The target is the phosphoribosylformylglycinamidine synthase subunit PurQ from Actinomycetota.

Target sequence: MMRVGVVTFPGTLDDQDAARAVRLAGAEAVPLWHADHDLRGVDAVFLPGGFSYGDYLRCGAISRFAPLMEELIPAAKAGLPVLGTCNGFQILCEAHLLPGALTRNAGLHYLCRDQGIRVENNATAWTGQFDQGQEILLPIKHGEGRYVADAATLAELERAGRVVFRYTGGNPNGSLNDIAGICNEAGNVVGLMPHPEHAVEELTGAPSVDGRGFFTSILKKLVTA

Starting minibinder sequence: GSFGYDPKLQNLKANDKLYEKLMKIVKKYKNDPDKMKEEFKKELQKFKDKQGLTEDQAYRVFLRYRRKFYKVLYDLGIDPDEVLKGLYQ

The two are predicted to dock like this:
Amino acid sequence: MMRVGVVTFPGTLDDQDAARAVRLAGAEAVPLWHADHDLRGVDAVFLPGGFSYGDYLRCGAISRFAPLMEELIPAAKAGLPVLGTCNGFQILCEAHLLPGALTRNAGLHYLCRDQGIRVENNATAWTGQFDQGQEILLPIKHGEGRYVADAATLAELERAGRVVFRYTGGNPNGSLNDIAGICNEAGNVVGLMPHPEHAVEELTGAPSVDGRGFFTSILKKLVTA
Amino acid sequence: GSFGYDPKLQNLKANDKLYEKLMKIVKKYKNDPDKMKEEFKKELQKFKDKQGLTEDQAYRVFLRYRRKFYKVLYDLGIDPDEVLKGLYQ
């Protein structure tokens, strides 16, 4: 059985949702505690989002120094698949596993809605079960979701096909180039602001079940690898 | 796996009576998030017992209403995490 690590930091809110999504896809959800130096032999890692008391940016910066990150960063650079959603995306940027940063929304308001995004790259570890150009509907809930990067970084992301998702139907937070999510050069590390772990199960108030594709993609990737 | 199929929850999906009860709790305890959380827990437990839900089924109902109430609380200027964080644990 494929084993997917689900990371819990002090500020994590969505780790149970993430673990449930992993289990529903047919994998074992393995809890990974931020203060442990042990990835527990997992085949992939999911950093779910959430807000804690305190500043999201400060929480993200503190999280990159966690003992678990000392193990995760080298493993991710060596090819371990990693997904970070919302706060998890910020942590991946703070850890330099992904470029750029997430800042306060352009309107300076908290967003809580269902948001369309388009799959711009279906060749990552986490997107293979989607069609190229597929539009999916996922929840967003954030006040600091504006993706920014310098012009050289944006140009490289566009040239190399590393923009994985773009917002459709309008840009909710002022992210540069409508970027909702990106990957690293190898495509094993993916970060996005929307919450696929909240869109996997009917009768939970989810806007869709389009989040299932993230978890089925990684399982299929791992089986065929 | 069987993604989310549950015939009992399917029959409950259009039931908004719980929403009304939770909304009354929000209005009554608007200025006391700790008490609001306490009352949310009680109301969710009463619903679980009345409907004969398993723990898994009750958790899915909780997810449905957590999602509905996150924005409600935010729009009222109440930190949703003070009410909804750890509510079902």
């Amino acid at each position: 059985m494929m084993r997917v690590g689900v990371v819990t930091f002090p500020g994590t809110l969505d780790d149970q949702d993430a673990a449930r999504a992993v289990r529903l896809a047919g994998a074992e959800a393995v809890p990974l505690w931020h203060a442990d130096h042990d990835l527990r032999g997992v085949d992939a890692v999911f950093l779910p989002g959430g807000f804690s008391y305190g500043d999201y940016l400060r929480c993200g910066a503190i999280s990159r120094f966690a003992p678990l990150m000392e193990e995760l960063i080298p493993a991710a650079k060596a090819g371990l698949p990693v997904l970070g959603t919302c706060n998890g995306f910020q942590i991946l940027c703070e850890a330099h596993l992904l470029p750029g940063a997430l800042t306060r929304n352009a309107g300076l308001h908290y967003l809580c809605r269902d948001q369309g995004i388009r799959v711009e790259n279906n060749a990552t570890a986490w997107t293979g079960q989607f069609d190229q150009g597929q539009e999916i509907l996922l929840p967003i809930k954030h006040g600091e979701g504006r993706y920014v990067a310098d012009a050289a970084t944006l140009a490289e992301l566009e040239r190399a096909g590393r923009v994985v998702f773009r917002y459709t139907g309008g840009n909710p937070n002022g992210s540069l180039n409508d970027i909702a999510g990106i990957c690293n050069e190898a495509g094993n590390v993916v970060g996005l602001m929307p919450h696929p772990e909240h869109a996997v199960e009917e009768l939970t108030g989810a806007p869709s079940v389009d989040g299932r594709g993230f978890f089925t993609s990684i399982l299929k990737k791992l089986v065929t690898a | 796996g069987s993604f989310g199929y549950d015939p009992k929850l399917q029959n409950l999906k259009a039931n908004d009576k719980l929403y009304e009860k939770l909304m009354k709790i929000v209005k009554k305890y608007k200025n006391d998030p700790d008490k609001m959380k306490e009352e949310f827990k009680k109301e969710l437990q009463k619903f679980k017992d009345k409907q004969g839900l398993t723990e898994d089924q009750a958790y899915r109902v909780f997810l449905r209403y957590r999602r509905k109430f996150y924005k409600v609380l935010y729009d009222l200027g109440i930190d949703p995490d003070e009410v909804l964080k750890g509510l079902y644990q």

All structures and effects on binding described here are computed, not measured.

In round 1, predicted affinity after the binder mutations K13→M, in a loop, and K71→I, in helix 4, falls below that of the starting design, which remains the parent sequence. Both trade a positive charge for a hydrophobic side chain, but neither design docks reliably enough for contacts to explain the drop.

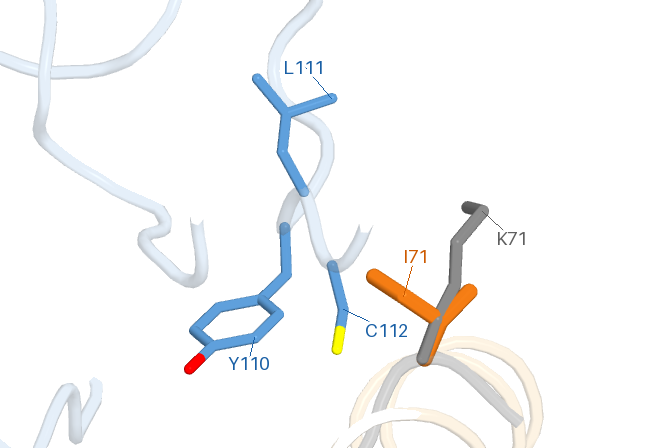
K71→I near target Y110, L111 and C112, with the old binder overlaid on the new pose (old side chain gray, new orange, target residues blue). Only one of the repeated predictions is pictured each time, with dashes for its possible hydrogen bonds; the text goes by what most predictions agree on, which may be fewer bonds.

Upon R64→D and R67→F in round 2, the complex is predicted to form less readily. Helix 4 loses two positive charges and gains a negative one, but without a trustworthy pose the cause stays open.

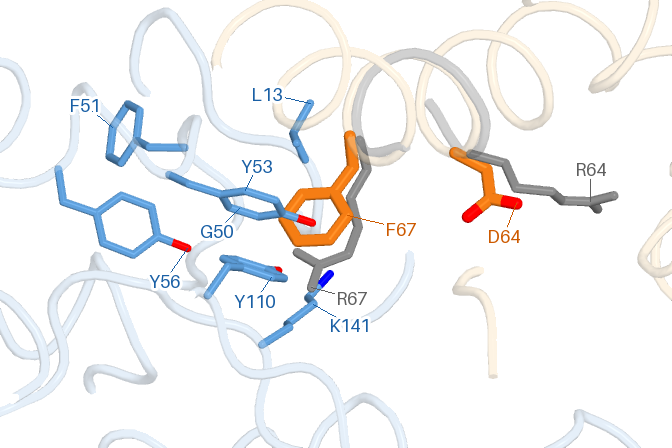
R64→D and R67→F near target F51, Y53, Y110 and K141, with the old binder overlaid on the new pose.

Modelling K13→R and L63→A in round 3 suggests poorer binding. The loop keeps its charge while helix 4 loses hydrophobic bulk. The binder's placement is still uncertain, and the two effects cannot be separated.

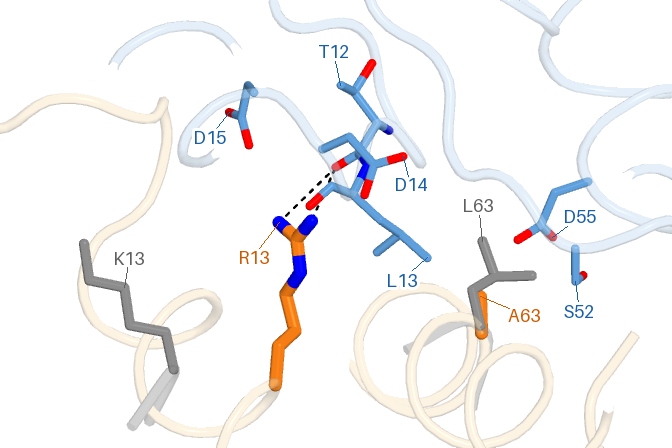
K13→R and L63→A near target T12, L13, D14 and D15, with the old binder overlaid on the new pose.

If we introduce R60→A in helix 4 and D81→N in helix 5, as in round 4, predicted binding holds about steady. Removing one charge of each sign does not settle the binder on the target, and the parent sequence is retained.

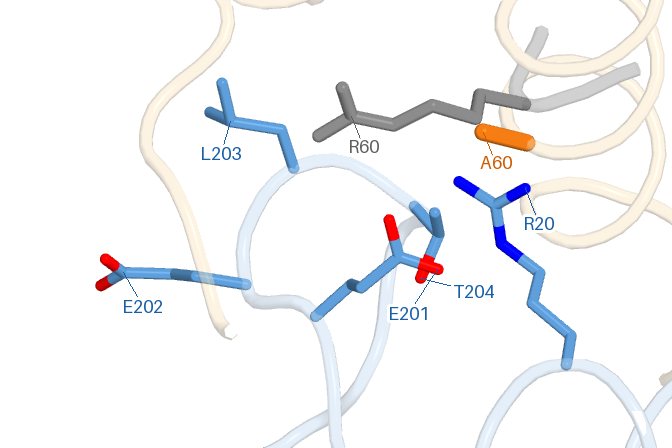
R60→A near target R20, E201 and T204.

In round 5, D56→T in helix 4 weakens predicted binding. This single mutation implies that the acidic side chain is useful, although neither model is firm enough to identify a partner for it.

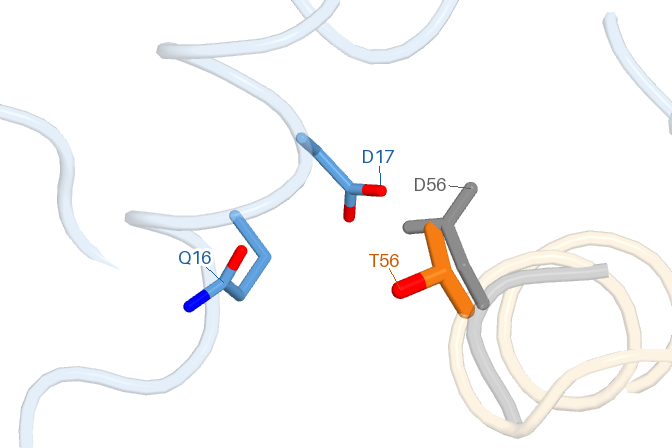
D56→T near target Q16 and D17, with the old binder overlaid on the new pose.

For predicted binding, the round 6 pair of R60→Y in helix 4 and Q89→M at the C-terminus is harmful. Both side chains become less polar, and again no dependable pose accounts for the result.

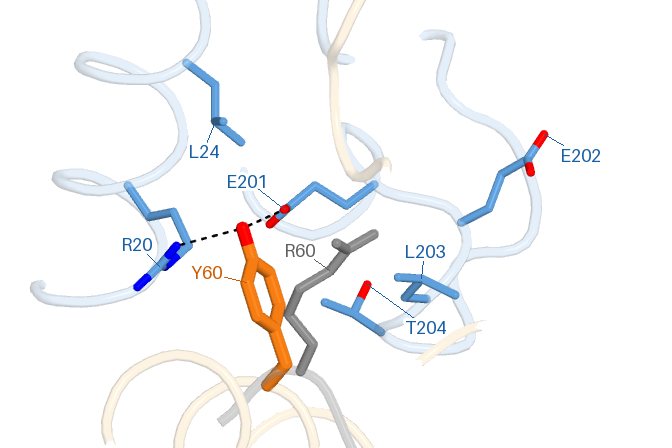
R60→Y near target R20, L24 and E201.

In round 7, predicted affinity after D81→Y and Y88→F stands far above that of the parent sequence, and the binder takes up a well-defined pose. In helix 5, Y81 rests against target loop residues G11, T12 and L13, while F88 in the binder's tail makes a backbone hydrogen bond to target Q16. An aromatic ring plausibly suits this loop better than a carboxylate, which is costly to bury, though neither mutation is tested alone. Both enter the parent sequence.

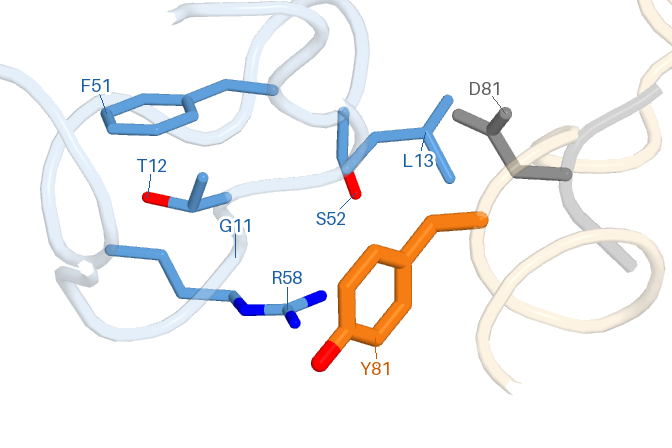
D81→Y near target G11, T12 and L13.

Upon Y74→R in helix 4, the round 8 complex is expected to form less readily. Like the tyrosine, the arginine lies against target Y53 and Y110, but binder Y81 loses its contact with target T12. A flexible, charged chain may fit these two target rings less well than another ring does.

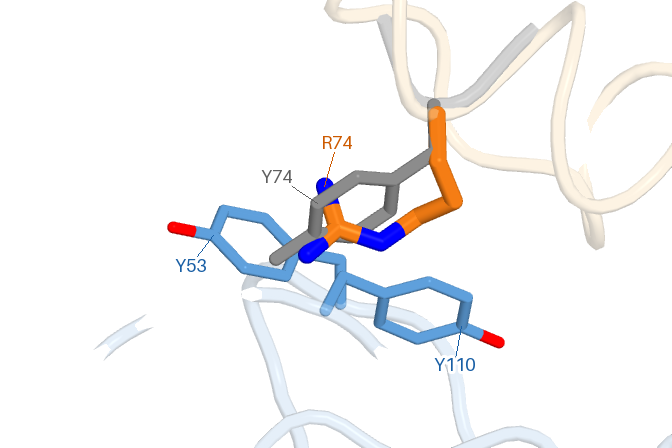
Y74→R near target Y53 and Y110.

Modelling G4→Y and Y74→W in round 9 suggests essentially unchanged binding, and neither is kept. Where G4 in the binder's N-terminal loop only grazes the target, Y4 contacts target L24 and R212 and hydrogen-bonds to the L24 backbone. However, binder F3 loses target V200 and R212, and W74 keeps target Y110 but gives up Y53. The gains and losses may cancel.

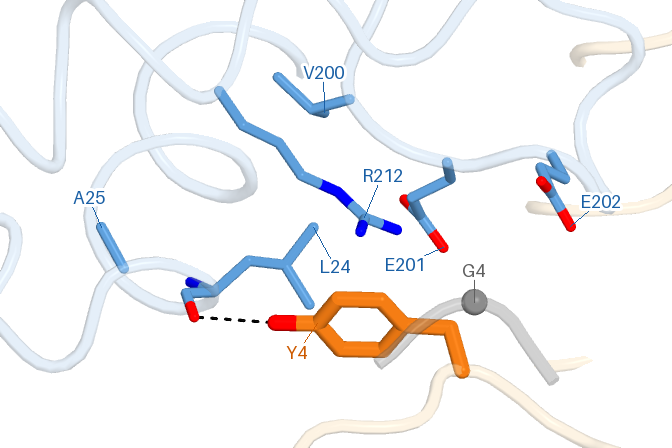
G4→Y near target L24, V200 and R212.

If we introduce the loop mutations F3→D and K85→F, as in round 10, predicted binding becomes far looser and the pose is no longer reliable. In the parent sequence, F3 lies against target L24, V200 and R212, a largely hydrophobic patch ill suited to aspartate. Binder K85 forms a salt bridge with target D15 and a hydrogen bond to the target T12 backbone, neither of which a phenyl ring can supply. Either loss could explain the result.

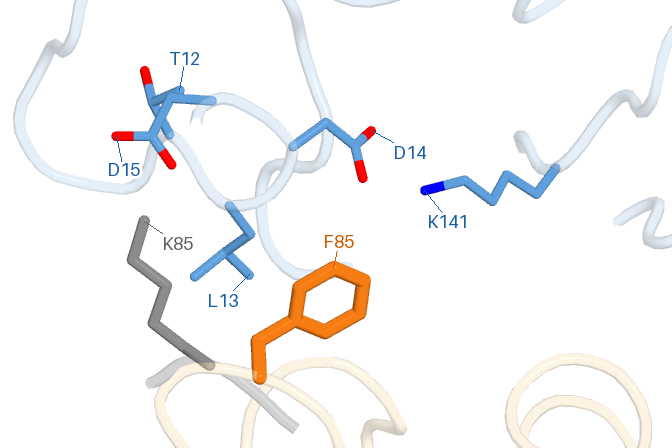
K85→F near target T12, L13 and D15.

In round 11, Y70→E in helix 4 strengthens predicted binding and is carried forward. The tyrosine touches target L13, C112 and K141; the glutamate touches target L13, F51 and K141 and forms a salt bridge with that lysine. Binder R66 also gains a salt bridge with target D14. These pairings appear to outweigh the like charges now close together, binder E70 with target D14 and binder R66 with target K141.

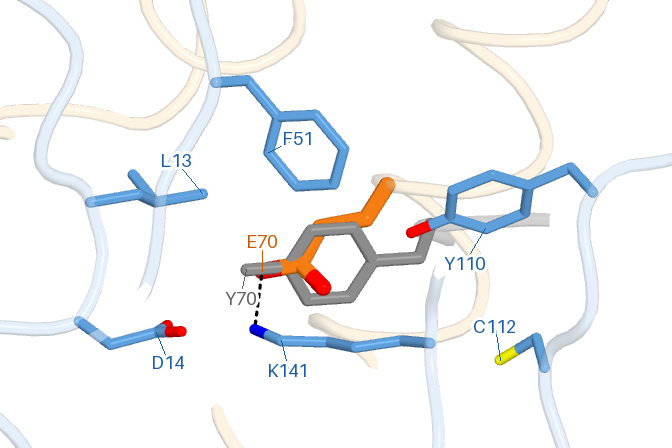
Y70→E near target L13, D14, F51 and K141.

For predicted binding, Y74→M with Y81→S in round 12 is detrimental. Methionine preserves the contact with target Y110, whereas serine gives up the packing of Y81 against target G11 and T12 and only brushes L13. Losing that ring is a likely cause, although the methionine may contribute.

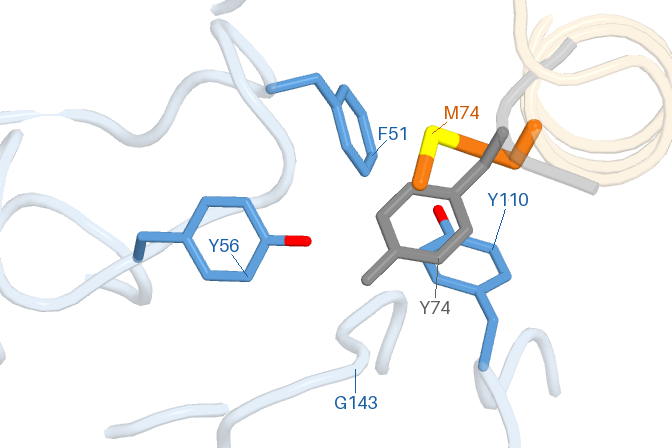
Y74→M near target F51, Y56 and Y110.

In round 13, predicted affinity after Y59→S and F88→H lies far below that of the parent sequence. In helix 4, Y59 leans on target Q16 and hydrogen-bonds to target D17, while serine makes no lasting contact. Binder H88 engages target Q16 more closely than F88 does, so the missing tyrosine is the more probable cause.

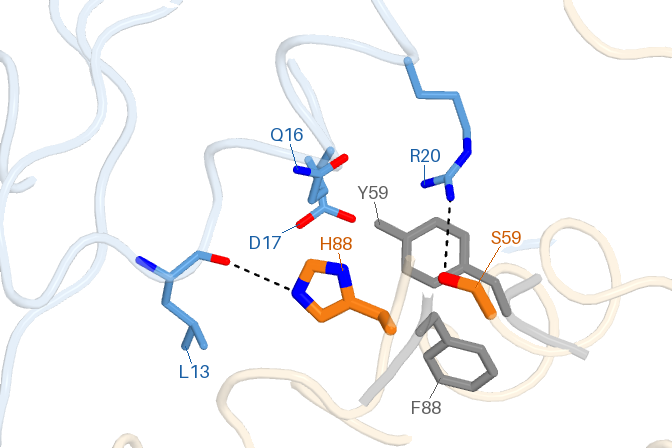
Y59→S and F88→H near target Q16, D17 and R20.

Upon the loop mutations F3→W and D79→N in round 14, the complex is predicted to form more readily, and both join the parent sequence. The larger indole keeps the phenylalanine's contacts with target L24 and R212 and extends to A25, V200 and T216. Binder position 79 exchanges packing against target Y53 for a hydrogen bond to the target S52 backbone. The benefit could come from either change or both.

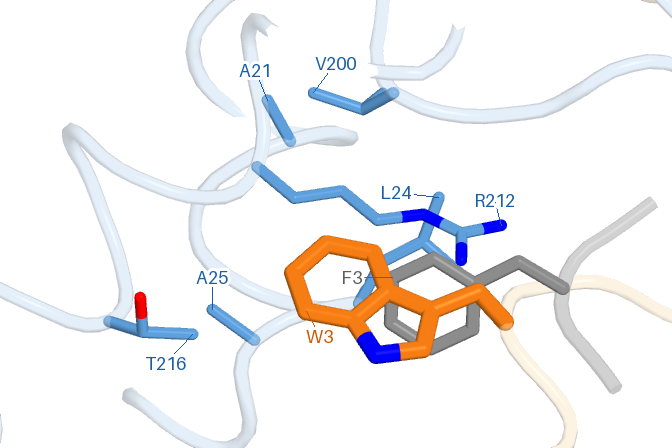
F3→W near target L24, A25, V200, R212 and T216.

Modelling Y74→A and L84→Y in round 15 suggests much poorer binding. Alanine still touches target Y110, and now F51, but offers far less surface than tyrosine. In helix 5, L84 skims target L13, whereas Y84 finds no stable partner. Binder Y59, R67 and E70 also lose contacts, hinting at a wider disturbance that cannot be assigned to one mutation.

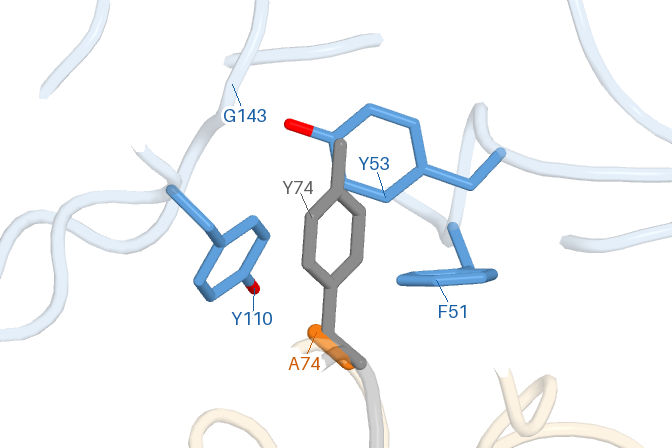
Y74→A near target F51, Y53 and Y110.

If we introduce W3→Y, as in round 16, predicted binding stays about level, and the parent sequence keeps W3. Tyrosine retains target L24 and R212, loses A25, V200 and T216, and adds a hydrogen bond to the L24 backbone. Either that bond compensates, or the indole's extra reach matters little.

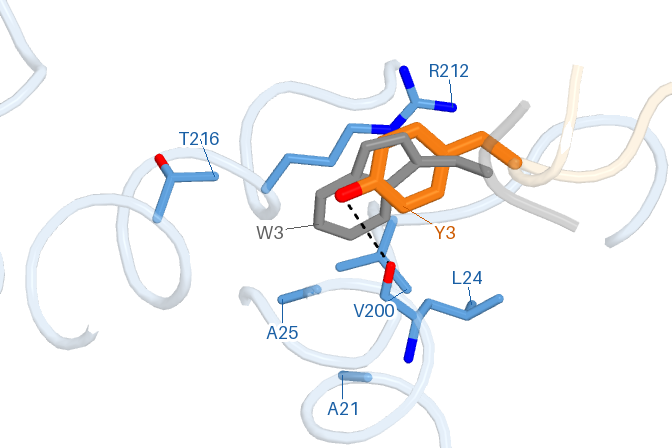
W3→Y near target L24, V200 and R212.

In round 17, L63→Y and R64→Y in helix 4 leave predicted binding much as it is, and neither is adopted. Binder position 63 moves from target T204 to H198, L203 and A206. Binder Y64 still rests on target T204 but lacks the hydrogen bonds that R64 makes to the target backbone at L203 and T204. Broader packing may offset the lost polar contacts.

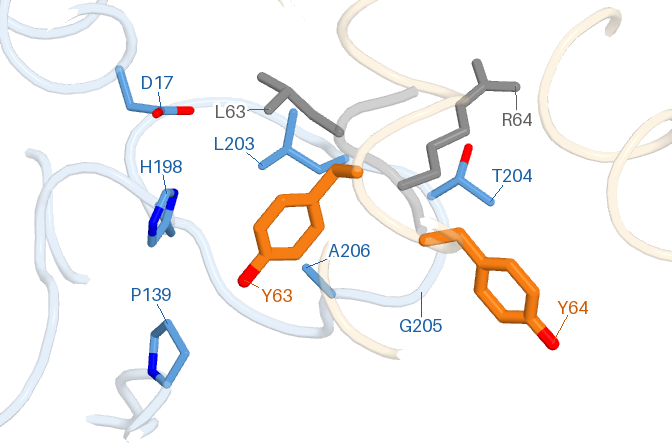
L63→Y and R64→Y near target H198, L203, T204 and A206.

The best design of the series is the round 14 variant, which is predicted to bind far better than the start. It carries F3→W, Y70→E, D79→N, D81→Y and Y88→F.

Final sequence: GSWGYDPKLQNLKANDKLYEKLMKIVKKYKNDPDKMKEEFKKELQKFKDKQGLTEDQAYRVFLRYRRKFEKVLYDLGINPYEVLKGLFQ

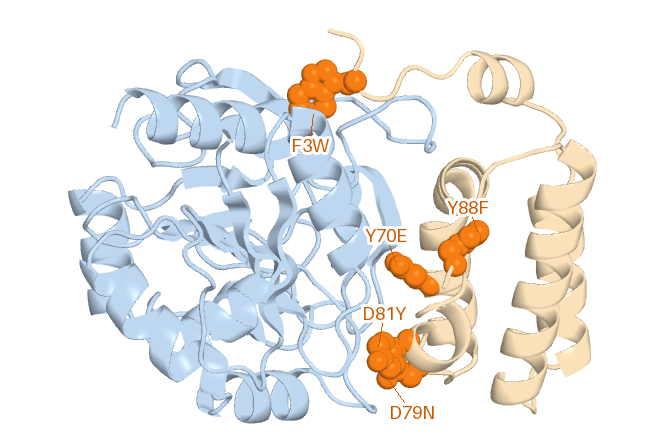
The final complex, with the target pale blue, the binder pale orange and side chains that differ from the start as orange spheres.

Against this target, the predictions favor a binder with aromatic side chains around a helix of matched charges. Binder position 3 suits a large ring on the patch around target L24 and R212, with tryptophan and tyrosine about equal. Tyrosine is favored at binder position 59 against target Q16 and D17, at 74 against target Y110, and at 81 against target G11 and T12, although most of this evidence comes from paired mutations.

Among the charges, single mutations support glutamate at binder position 70, facing target K141, and aspartate at 56, which pairs with target R20 in the final model. That model also pairs binder R60 with target E201, binder R66 with target D14 and D17, binder R67 with target D114, and binder K85 with target D15. Binder positions 63 and 64, along the target loop around T204, tolerate a pair of tyrosines. The predictions disfavor arginine at binder position 74, as well as variants that shrink the rings at 59, 74 or 81, place an acid at 3 or 64, or replace the basic residues at 67 or 85 with phenylalanine.